Interviewer: The target is a DUF4411 family protein from Alphaproteobacteria.

Target sequence: MVIYCIDTSALIAAWQERYPPENFPVFWTRVDYLIMAGRLVAPTEVLAETGKRSDELHKWLSARKQMFRELEDDIQIAAAAVLAQFPRLVGERRLRTSADPFVIALARVSKLQIVTEEKPTGNVQQRPNIPDVVTALGMPPCMGLLELIRTENWVVG

Starting minibinder: QDELDKLVEEAYKEAKEYYKKNYGDRKFSKSRFFIFFLQYLLEKNKSPEVAIEVAKRFRKFVKKQ

Here is the predicted structure of the unmutated complex.
Amino acid sequence: MVIYCIDTSALIAAWQERYPPENFPVFWTRVDYLIMAGRLVAPTEVLAETGKRSDELHKWLSARKQMFRELEDDIQIAAAAVLAQFPRLVGERRLRTSADPFVIALARVSKLQIVTEEKPTGNVQQRPNIPDVVTALGMPPCMGLLELIRTENWVVG
Amino acid sequence: QDELDKLVEEAYKEAKEYYKKNYGDRKFSKSRFFIFFLQYLLEKNKSPEVAIEVAKRFRKFVKKQ
């Protein structure tokens, strides 16, 4: 049974662009079922990032805190390893809230399927995105929202 | 060990001061500081192995503060 780790890019794209809840309520019912089943998780840093992008999405997610994982020691160590190997993942001297190292770390430690709308740059050393790092680490390939729908056989429209 | 503990404490103090200079008017976040601290160590040419050892001690050290 697949357990998904979703990042901020996928949540925002789903909420604002692809499946706005006013027009696609069944998509969010399906997401909610995954959350209730313990099959969709994210680091707590993803919740914090959504609060900077969308008040309504943040409120919806804040009612579903069981999906958010606190940073335990093993996840912090894994995030440090990811950042040490791919320091440009969060950019130079930037302290904007970036959940990317924690998404990768949580998925690596817990063997989760990453769901993201980030695209690979093809240059993991200079311009790493989540898919570039995942490939370099030999983790399962990332999937996007359409692939999630197909994998779960959702009918949402 | 004592020597690594001293390195961690010194690095923490330096990183905290630098963090305050650059981001002191923002709400403090442990995860943001953790990423900044690691970036700070890597910029100072500390080996990746040292950065990982620091991460193992970070939660314990921050709780003592």

Designer: All structures and binding effects here are computed predictions, not measurements.

Interviewer: The first step swaps Y19F in the binder's helix 1 and I52Q in helix 3. With no reliable starting pose, their contacts are unknown. Could this cost the binder some grip?

Designer: Yes, the predicted grip loosens. The pose stays uncertain, so contacts cannot say why. The starting design remains the parent, the one we build on.

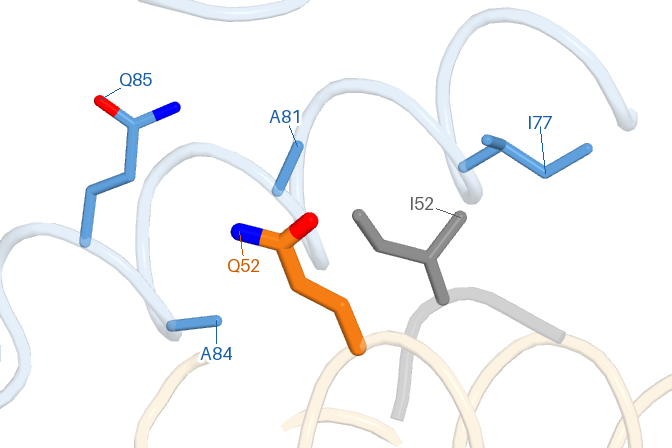
I52Q near target I77, A81, A84 and Q85, with the old side chain gray, the new one orange and target residues blue. These views use one predicted model apiece and draw its polar contacts as dashes; the discussion ignores those that don't recur across predictions.

Interviewer: How would you classify F34V in helix 2 with R59M in helix 3, again without known contacts?

Designer: Predicted binding decreases. No trustworthy pose emerges to explain it, and both swaps are dropped.

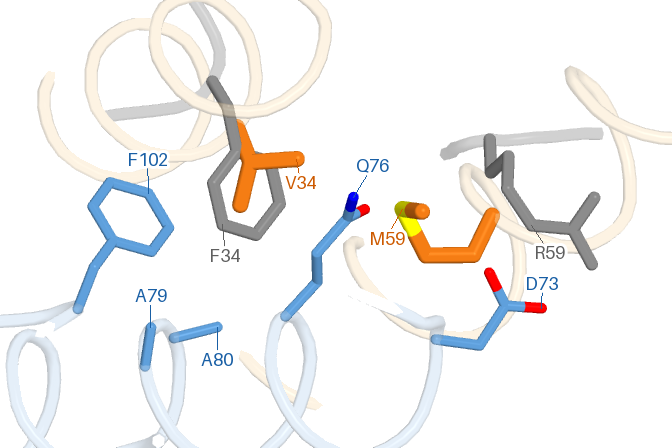
R59M and F34V, with target D73, Q76, A79, A80 and F102.

Interviewer: What consequence do Y19Q and F34R have for that same unplaced parent?

Designer: Binding is predicted to weaken. The binder's placement is still unresolved, and the parent stands.

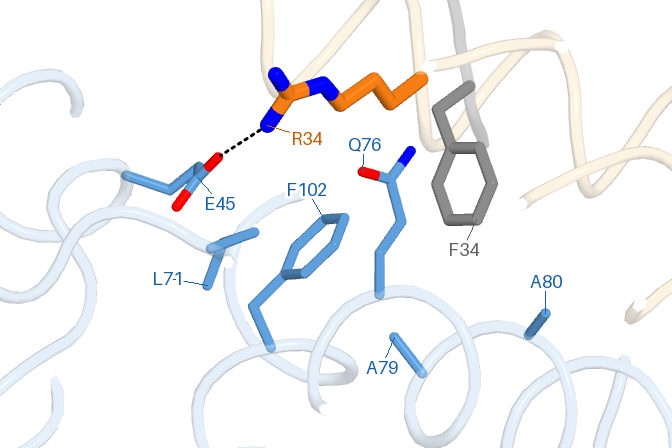
F34R, with target residues including Q76, A79, A80 and F102.

Interviewer: Could R32K in helix 2 and R59D, also lacking known contacts, loosen the grip?

Designer: No, the modelled grip tightens, and a credible pose appears. Binder K32 rests against target L95 and T97. Oddly, both new residues sit near like charges, K32 by target K52 and D59 by target D73, so charge pairing doesn't explain the gain. Both carry forward in the new parent.

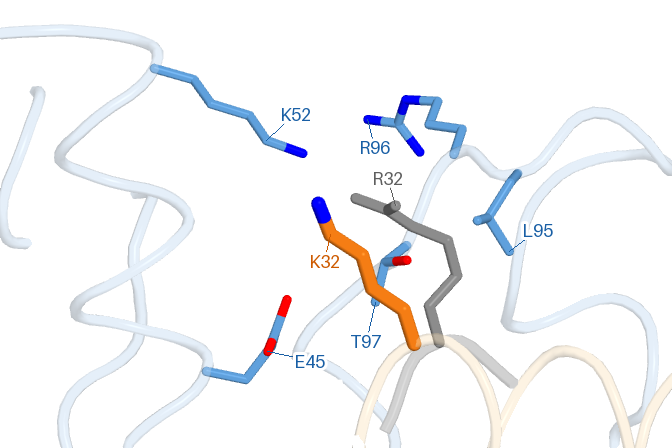
R32K, with target E45, K52, L95, R96 and T97.

Interviewer: Classify F36L with L38M, both in helix 2. F36 has no lasting target contact, while L38 lies against target A80 and L83.

Designer: Predicted binding increases greatly, and both are kept. L36 reaches target R94, and M38 retains L83. Binder F34 also gains target A79 and A80, and binder I52 gains A81. The helices may seat better overall, though neither swap can take the credit alone.

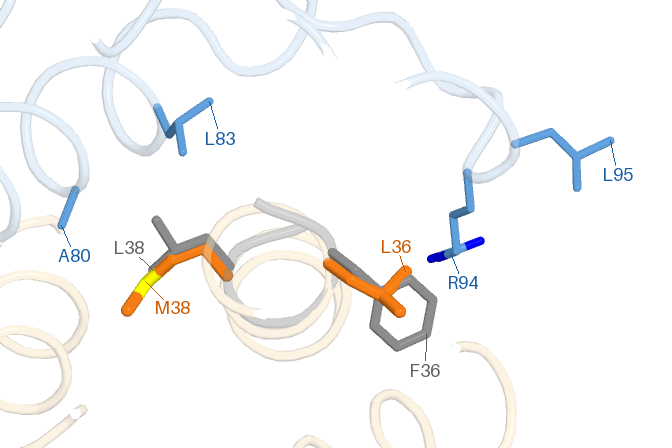
L38M and F36L, with target A80, L83, R94 and L95.

Interviewer: What follows from N22F in helix 1 and A55Q in helix 3? N22 has no regular partner, while A55 touches target I77 and hydrogen-bonds through its backbone to target Q76.

Designer: Predicted binding becomes much weaker, so the parent stays. F22 meets target L95. Q55 touches target Q76, I77 and A80 but lacks the backbone bond, and binder K56 loses I77. Glutamine may be too large where the helices approach closely.

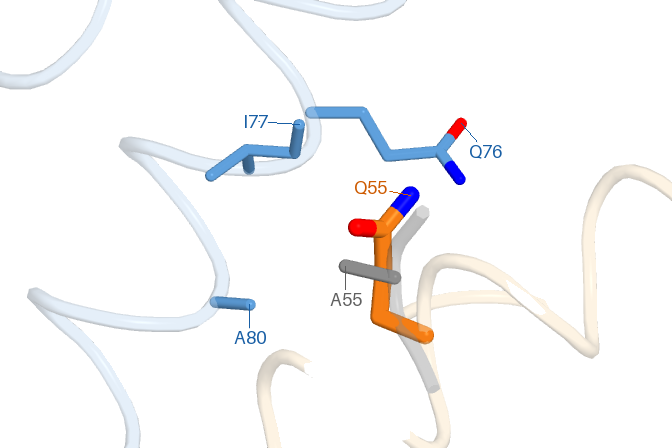
A55Q, with target Q76, I77 and A80.

Interviewer: Could A55Q with K32E and I35V cost some grip? In helix 2, K32 touches target T97, and I35 sits against target V90 and F102.

Designer: Yes, the predicted grip loosens sharply, and all three are discarded. The pose is no longer dependable. A55Q is again a suspect, but the charge reversal or the shorter valine could contribute.

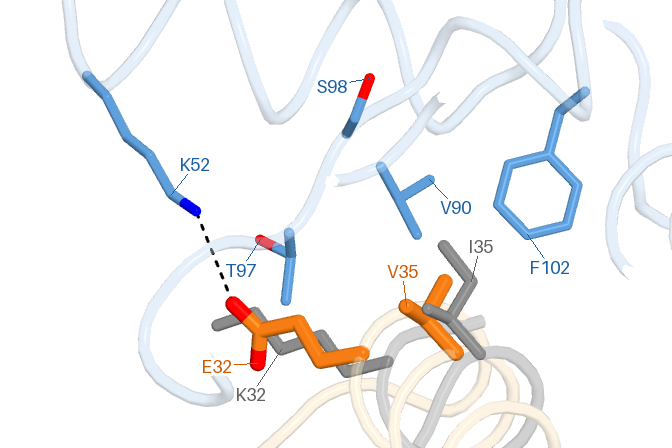
I35V and K32E, with target K52, V90, T97, S98 and F102.

Interviewer: Classify I35M with D59N. They replace that same isoleucine and the aspartate beside target D73.

Designer: Computed binding decreases greatly, and neither is kept. Yet M35 contacts target L83, T97, P101 and F102, and N59 hydrogen-bonds to target D73 and Q76. The losses may matter more: position 35 leaves target V90, binder F34 leaves A79, and binder K30 loses its hydrogen bond to Q76.

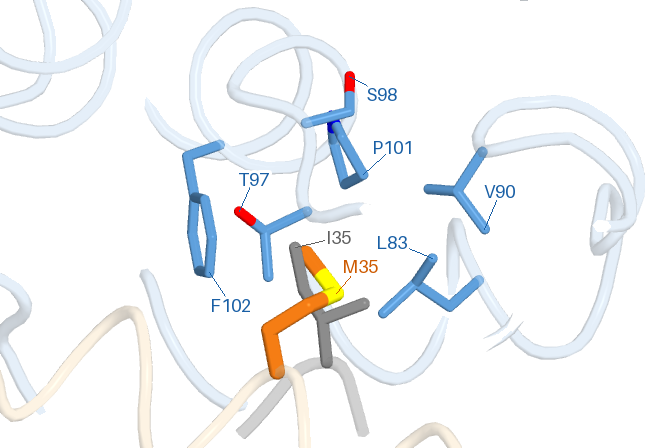
I35M, with target residues including L83, V90, P101 and F102.

Interviewer: What do Y18K and D59R do? In helix 1, Y18 leans on target R94 and hydrogen-bonds to the backbone of R94 and L95. D59 still faces target D73.

Designer: Modelled binding becomes much weaker, leaving the parent in place. R59 forms a salt bridge with target D73 and a hydrogen bond with Q76, but K18 only grazes target E92. Binder K30 and A55 lose their bonds to Q76, and K30 leaves target L71. The salt bridge apparently cannot repay those losses.

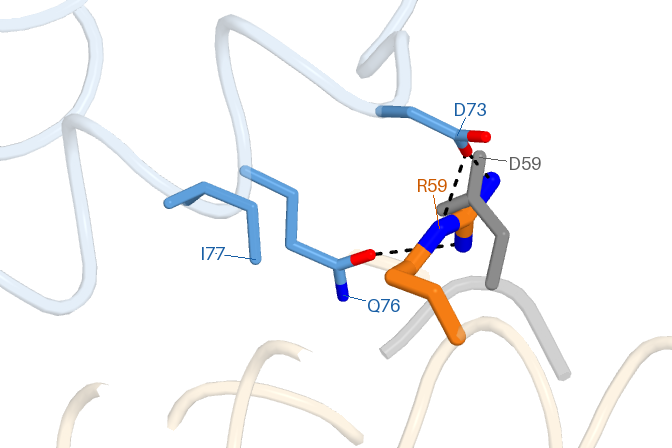
D59R, with target D73, Q76 and I77 and the old binder laid onto the new pose.

Interviewer: Could K30V and M38F in helix 2 weaken the hold? K30 touches target L71 and bonds to Q76, while M38 touches target L83.

Designer: Yes, the predicted hold weakens greatly, so both are dropped. F38 spreads over target A80, L83 and A84, but V30 hardly reaches L71, and its side chain cannot hydrogen-bond. Binder A55 also loses its bond to Q76. Lost polar contacts, the ring's bulk or both could be responsible.

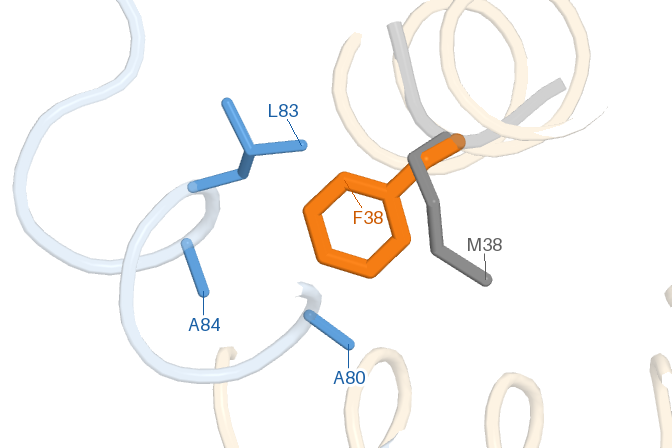
M38F, with target A80, L83 and A84.

Interviewer: Classify Y18K with S31G. Y18 holds the target's R94 loop, while S31 in helix 2 hydrogen-bonds to target E45 and touches F102.

Designer: Predicted binding decreases, and the parent stands. K18 finds no stable partner, and G31 only skims target E45, L71 and F102. Binder P48 loses target A84, and binder A55 loses I77. Both swaps remove hydrogen bonds, so either might be the cause.

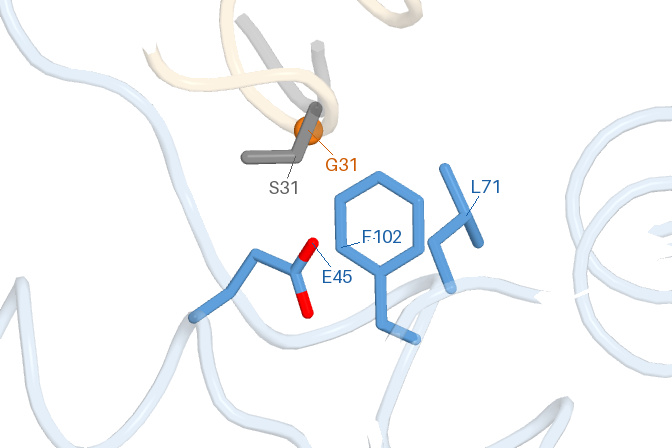
S31G, with target E45, L71 and F102.

Interviewer: What consequence does S31G have alongside P48V and I52E? In helix 3, P48 touches target A84, and I52 touches target I77 and A81.

Designer: Predicted binding becomes much stronger, and all three enter the parent. G31 again makes little contact. V48 covers target A81 and A84, while E52 keeps the isoleucine's partners. Binder F34 gains target L83, and binder A55 settles against Q76, suggesting a closer fit. No swap is isolated, but the serine's hydrogen bond looks dispensable here.

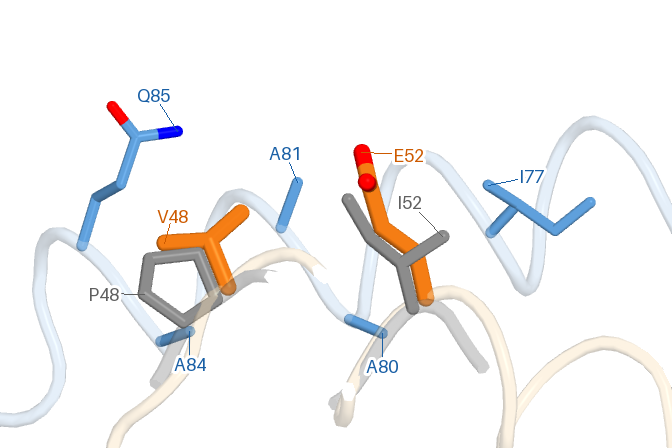
I52E and P48V, with target I77, A80, A81, A84 and Q85.

Interviewer: Could R26E in the binder's loop and F33L in helix 2 cost any grip? Neither old residue consistently touches the target.

Designer: Yes, the modelled grip loosens, and neither is kept. E26 forms a salt bridge with target K52, binder D59 bonds to Q76, and L33 stays out of contact. However, binder F34 loses target A79 and L83, and binder V48 trades A84 for Q85. Lost nonpolar packing may outweigh the polar gains.

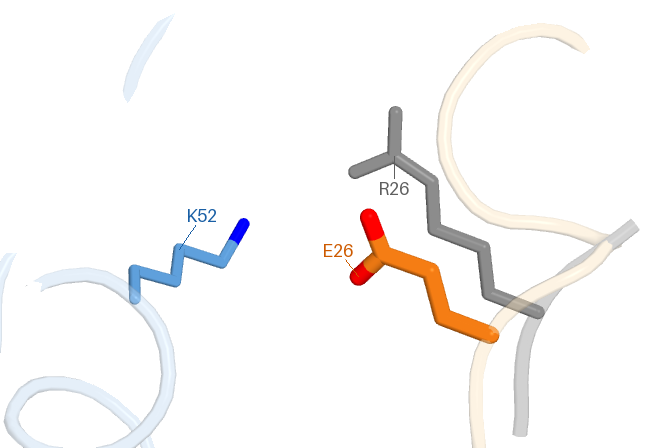
R26E, with target K52.

Interviewer: Classify F58L with F61Y in helix 3. F58 just brushes target Q76, and F61 has no persistent contact.

Designer: Computed binding decreases, so the parent stays. The new residues engage no more than the old. Binder F34 gains target L71, and binder D59 is no longer close to target D73, so the contacts don't explain the decline.

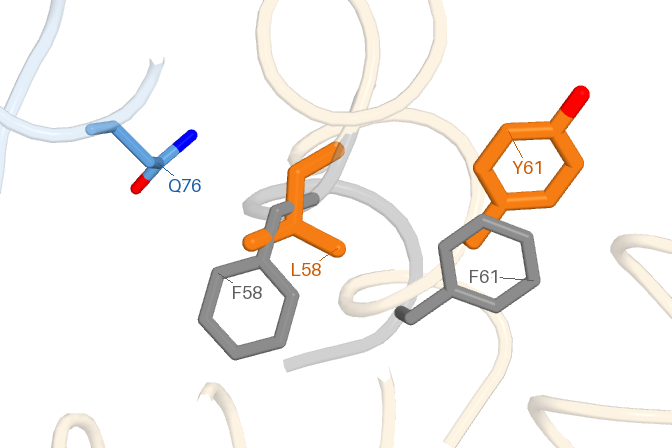
F58L and F61Y, with target Q76.

Interviewer: What comes of Q1M, L42T and K56R? Q1, at the binder's tip, has no partner. L42 in helix 2 lies on target L83 and A84, and K56 in helix 3 on target I77.

Designer: Binding is expected to weaken, and the swaps are dropped. M1 remains unengaged and R56 keeps I77, but T42 holds only A84. Binder A55 also stops packing against target Q76, although binder F34 and V48 gain L71 and Q85. Small, polar threonine may cover the nonpolar patch less well than leucine.

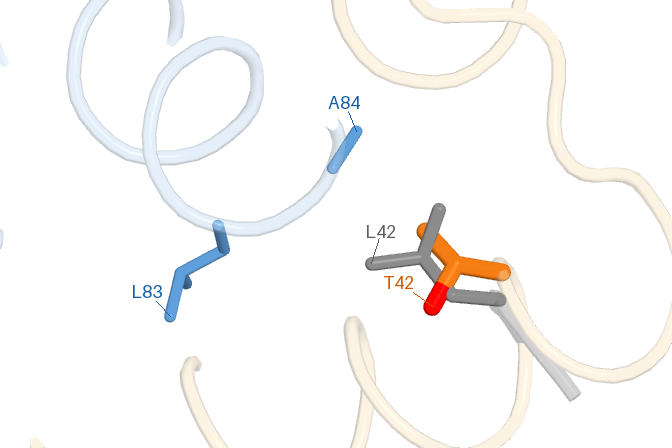
L42T, with target L83 and A84.

Interviewer: Could F34T, L42W and A51Y loosen the grip? F34 nestles among target Q76, A79, A80, L83 and F102. L42 covers L83 and A84, and A51 in helix 3 meets A80.

Designer: Yes, the predicted grip loosens greatly, and the parent remains. T34 hydrogen-bonds to Q76 but otherwise keeps only F102. W42 shifts to target P87, and Y51 to target A84 and Q85, while binder V48 loses A81 and A84. Binder K30 gains a salt bridge with target D73. Removing one ring and adding two elsewhere plausibly spoils the close fit.

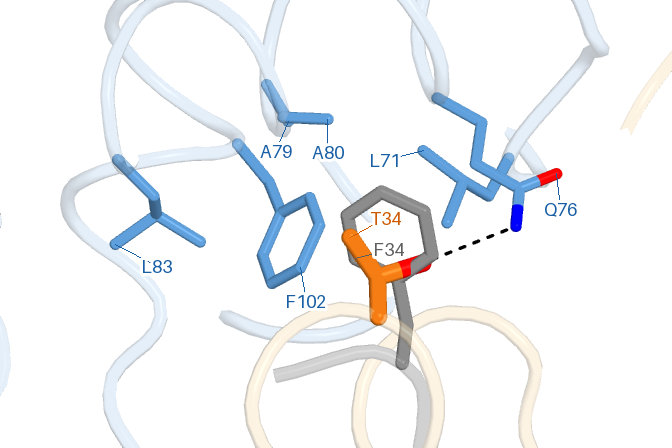
F34T, with target L71, Q76, A79, A80, L83 and F102.

Interviewer: Classify Y18K with L42T. In this parent, Y18 only brushes target R94, and L42 still covers target L83 and A84.

Designer: Predicted binding decreases, so neither is kept. K18 has no lasting contact, and T42 moves to target P87. Binder Q39 loses its hydrogen bond to the target's G91 backbone, and binder A55 its packing against Q76. Each swap has accompanied earlier declines, which suggests the old residues fit better, though neither is tested alone.

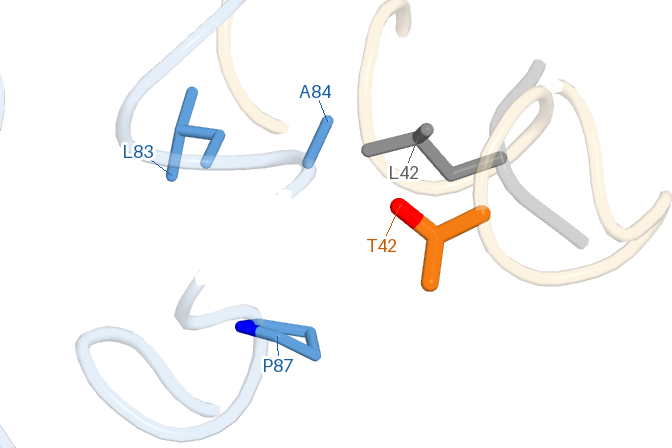
L42T, with target L83, A84 and P87.

Interviewer: Which design is best overall?

Designer: The parent carrying S31G, R32K, F36L, L38M, P48V, I52E and R59D. Its interface is confidently modelled, and its predicted binding is far better than at the start.

Final sequence: QDELDKLVEEAYKEAKEYYKKNYGDRKFSKGKFFILFMQYLLEKNKSVEVAEEVAKRFDKFVKKQ

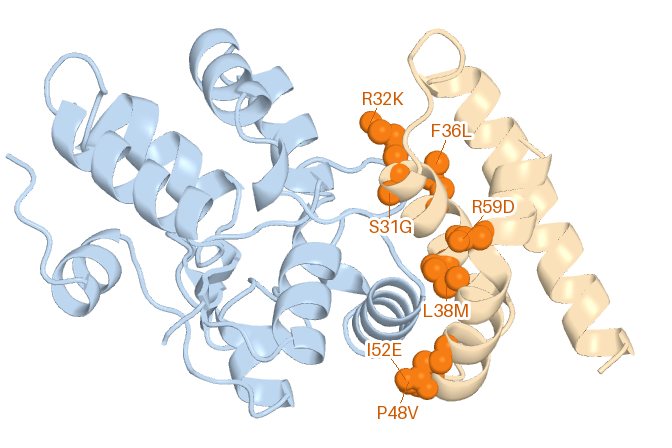
The whole final complex, with the target pale blue, the binder pale orange and side chains that differ from the start as orange spheres.

Interviewer: What does this target want from a binder?

Designer: The predictions favor close, largely nonpolar packing along the target's alanine-rich helix, from Q76 to A84. Binder helix 2 supplies aromatic F34 between that helix and target F102, branched I35 against target V90 and F102, and nonaromatic, hydrophobic M38 and L42 over target L83. Binder helix 3 supplies compact V48 and small A51 and A55, while the longer E52 and K56 lie against target I77.

Around that core, the favored design hydrogen-bonds from binder K30 to target Q76 and the L71 backbone, from the binder's A55 backbone to Q76, and from binder Q39 to the target's G91 backbone.

Because the swaps come in groups, lessons about single positions are inferences. The predictions disfavor designs that remove the ring at binder position 34, add bulk at 38, 51 or 55, replace I35 or L42, or put lysine at 18. They also disfavor new salt bridges that come at the expense of packing or existing hydrogen bonds, while tolerating nearby like charges at binder K32 and D59.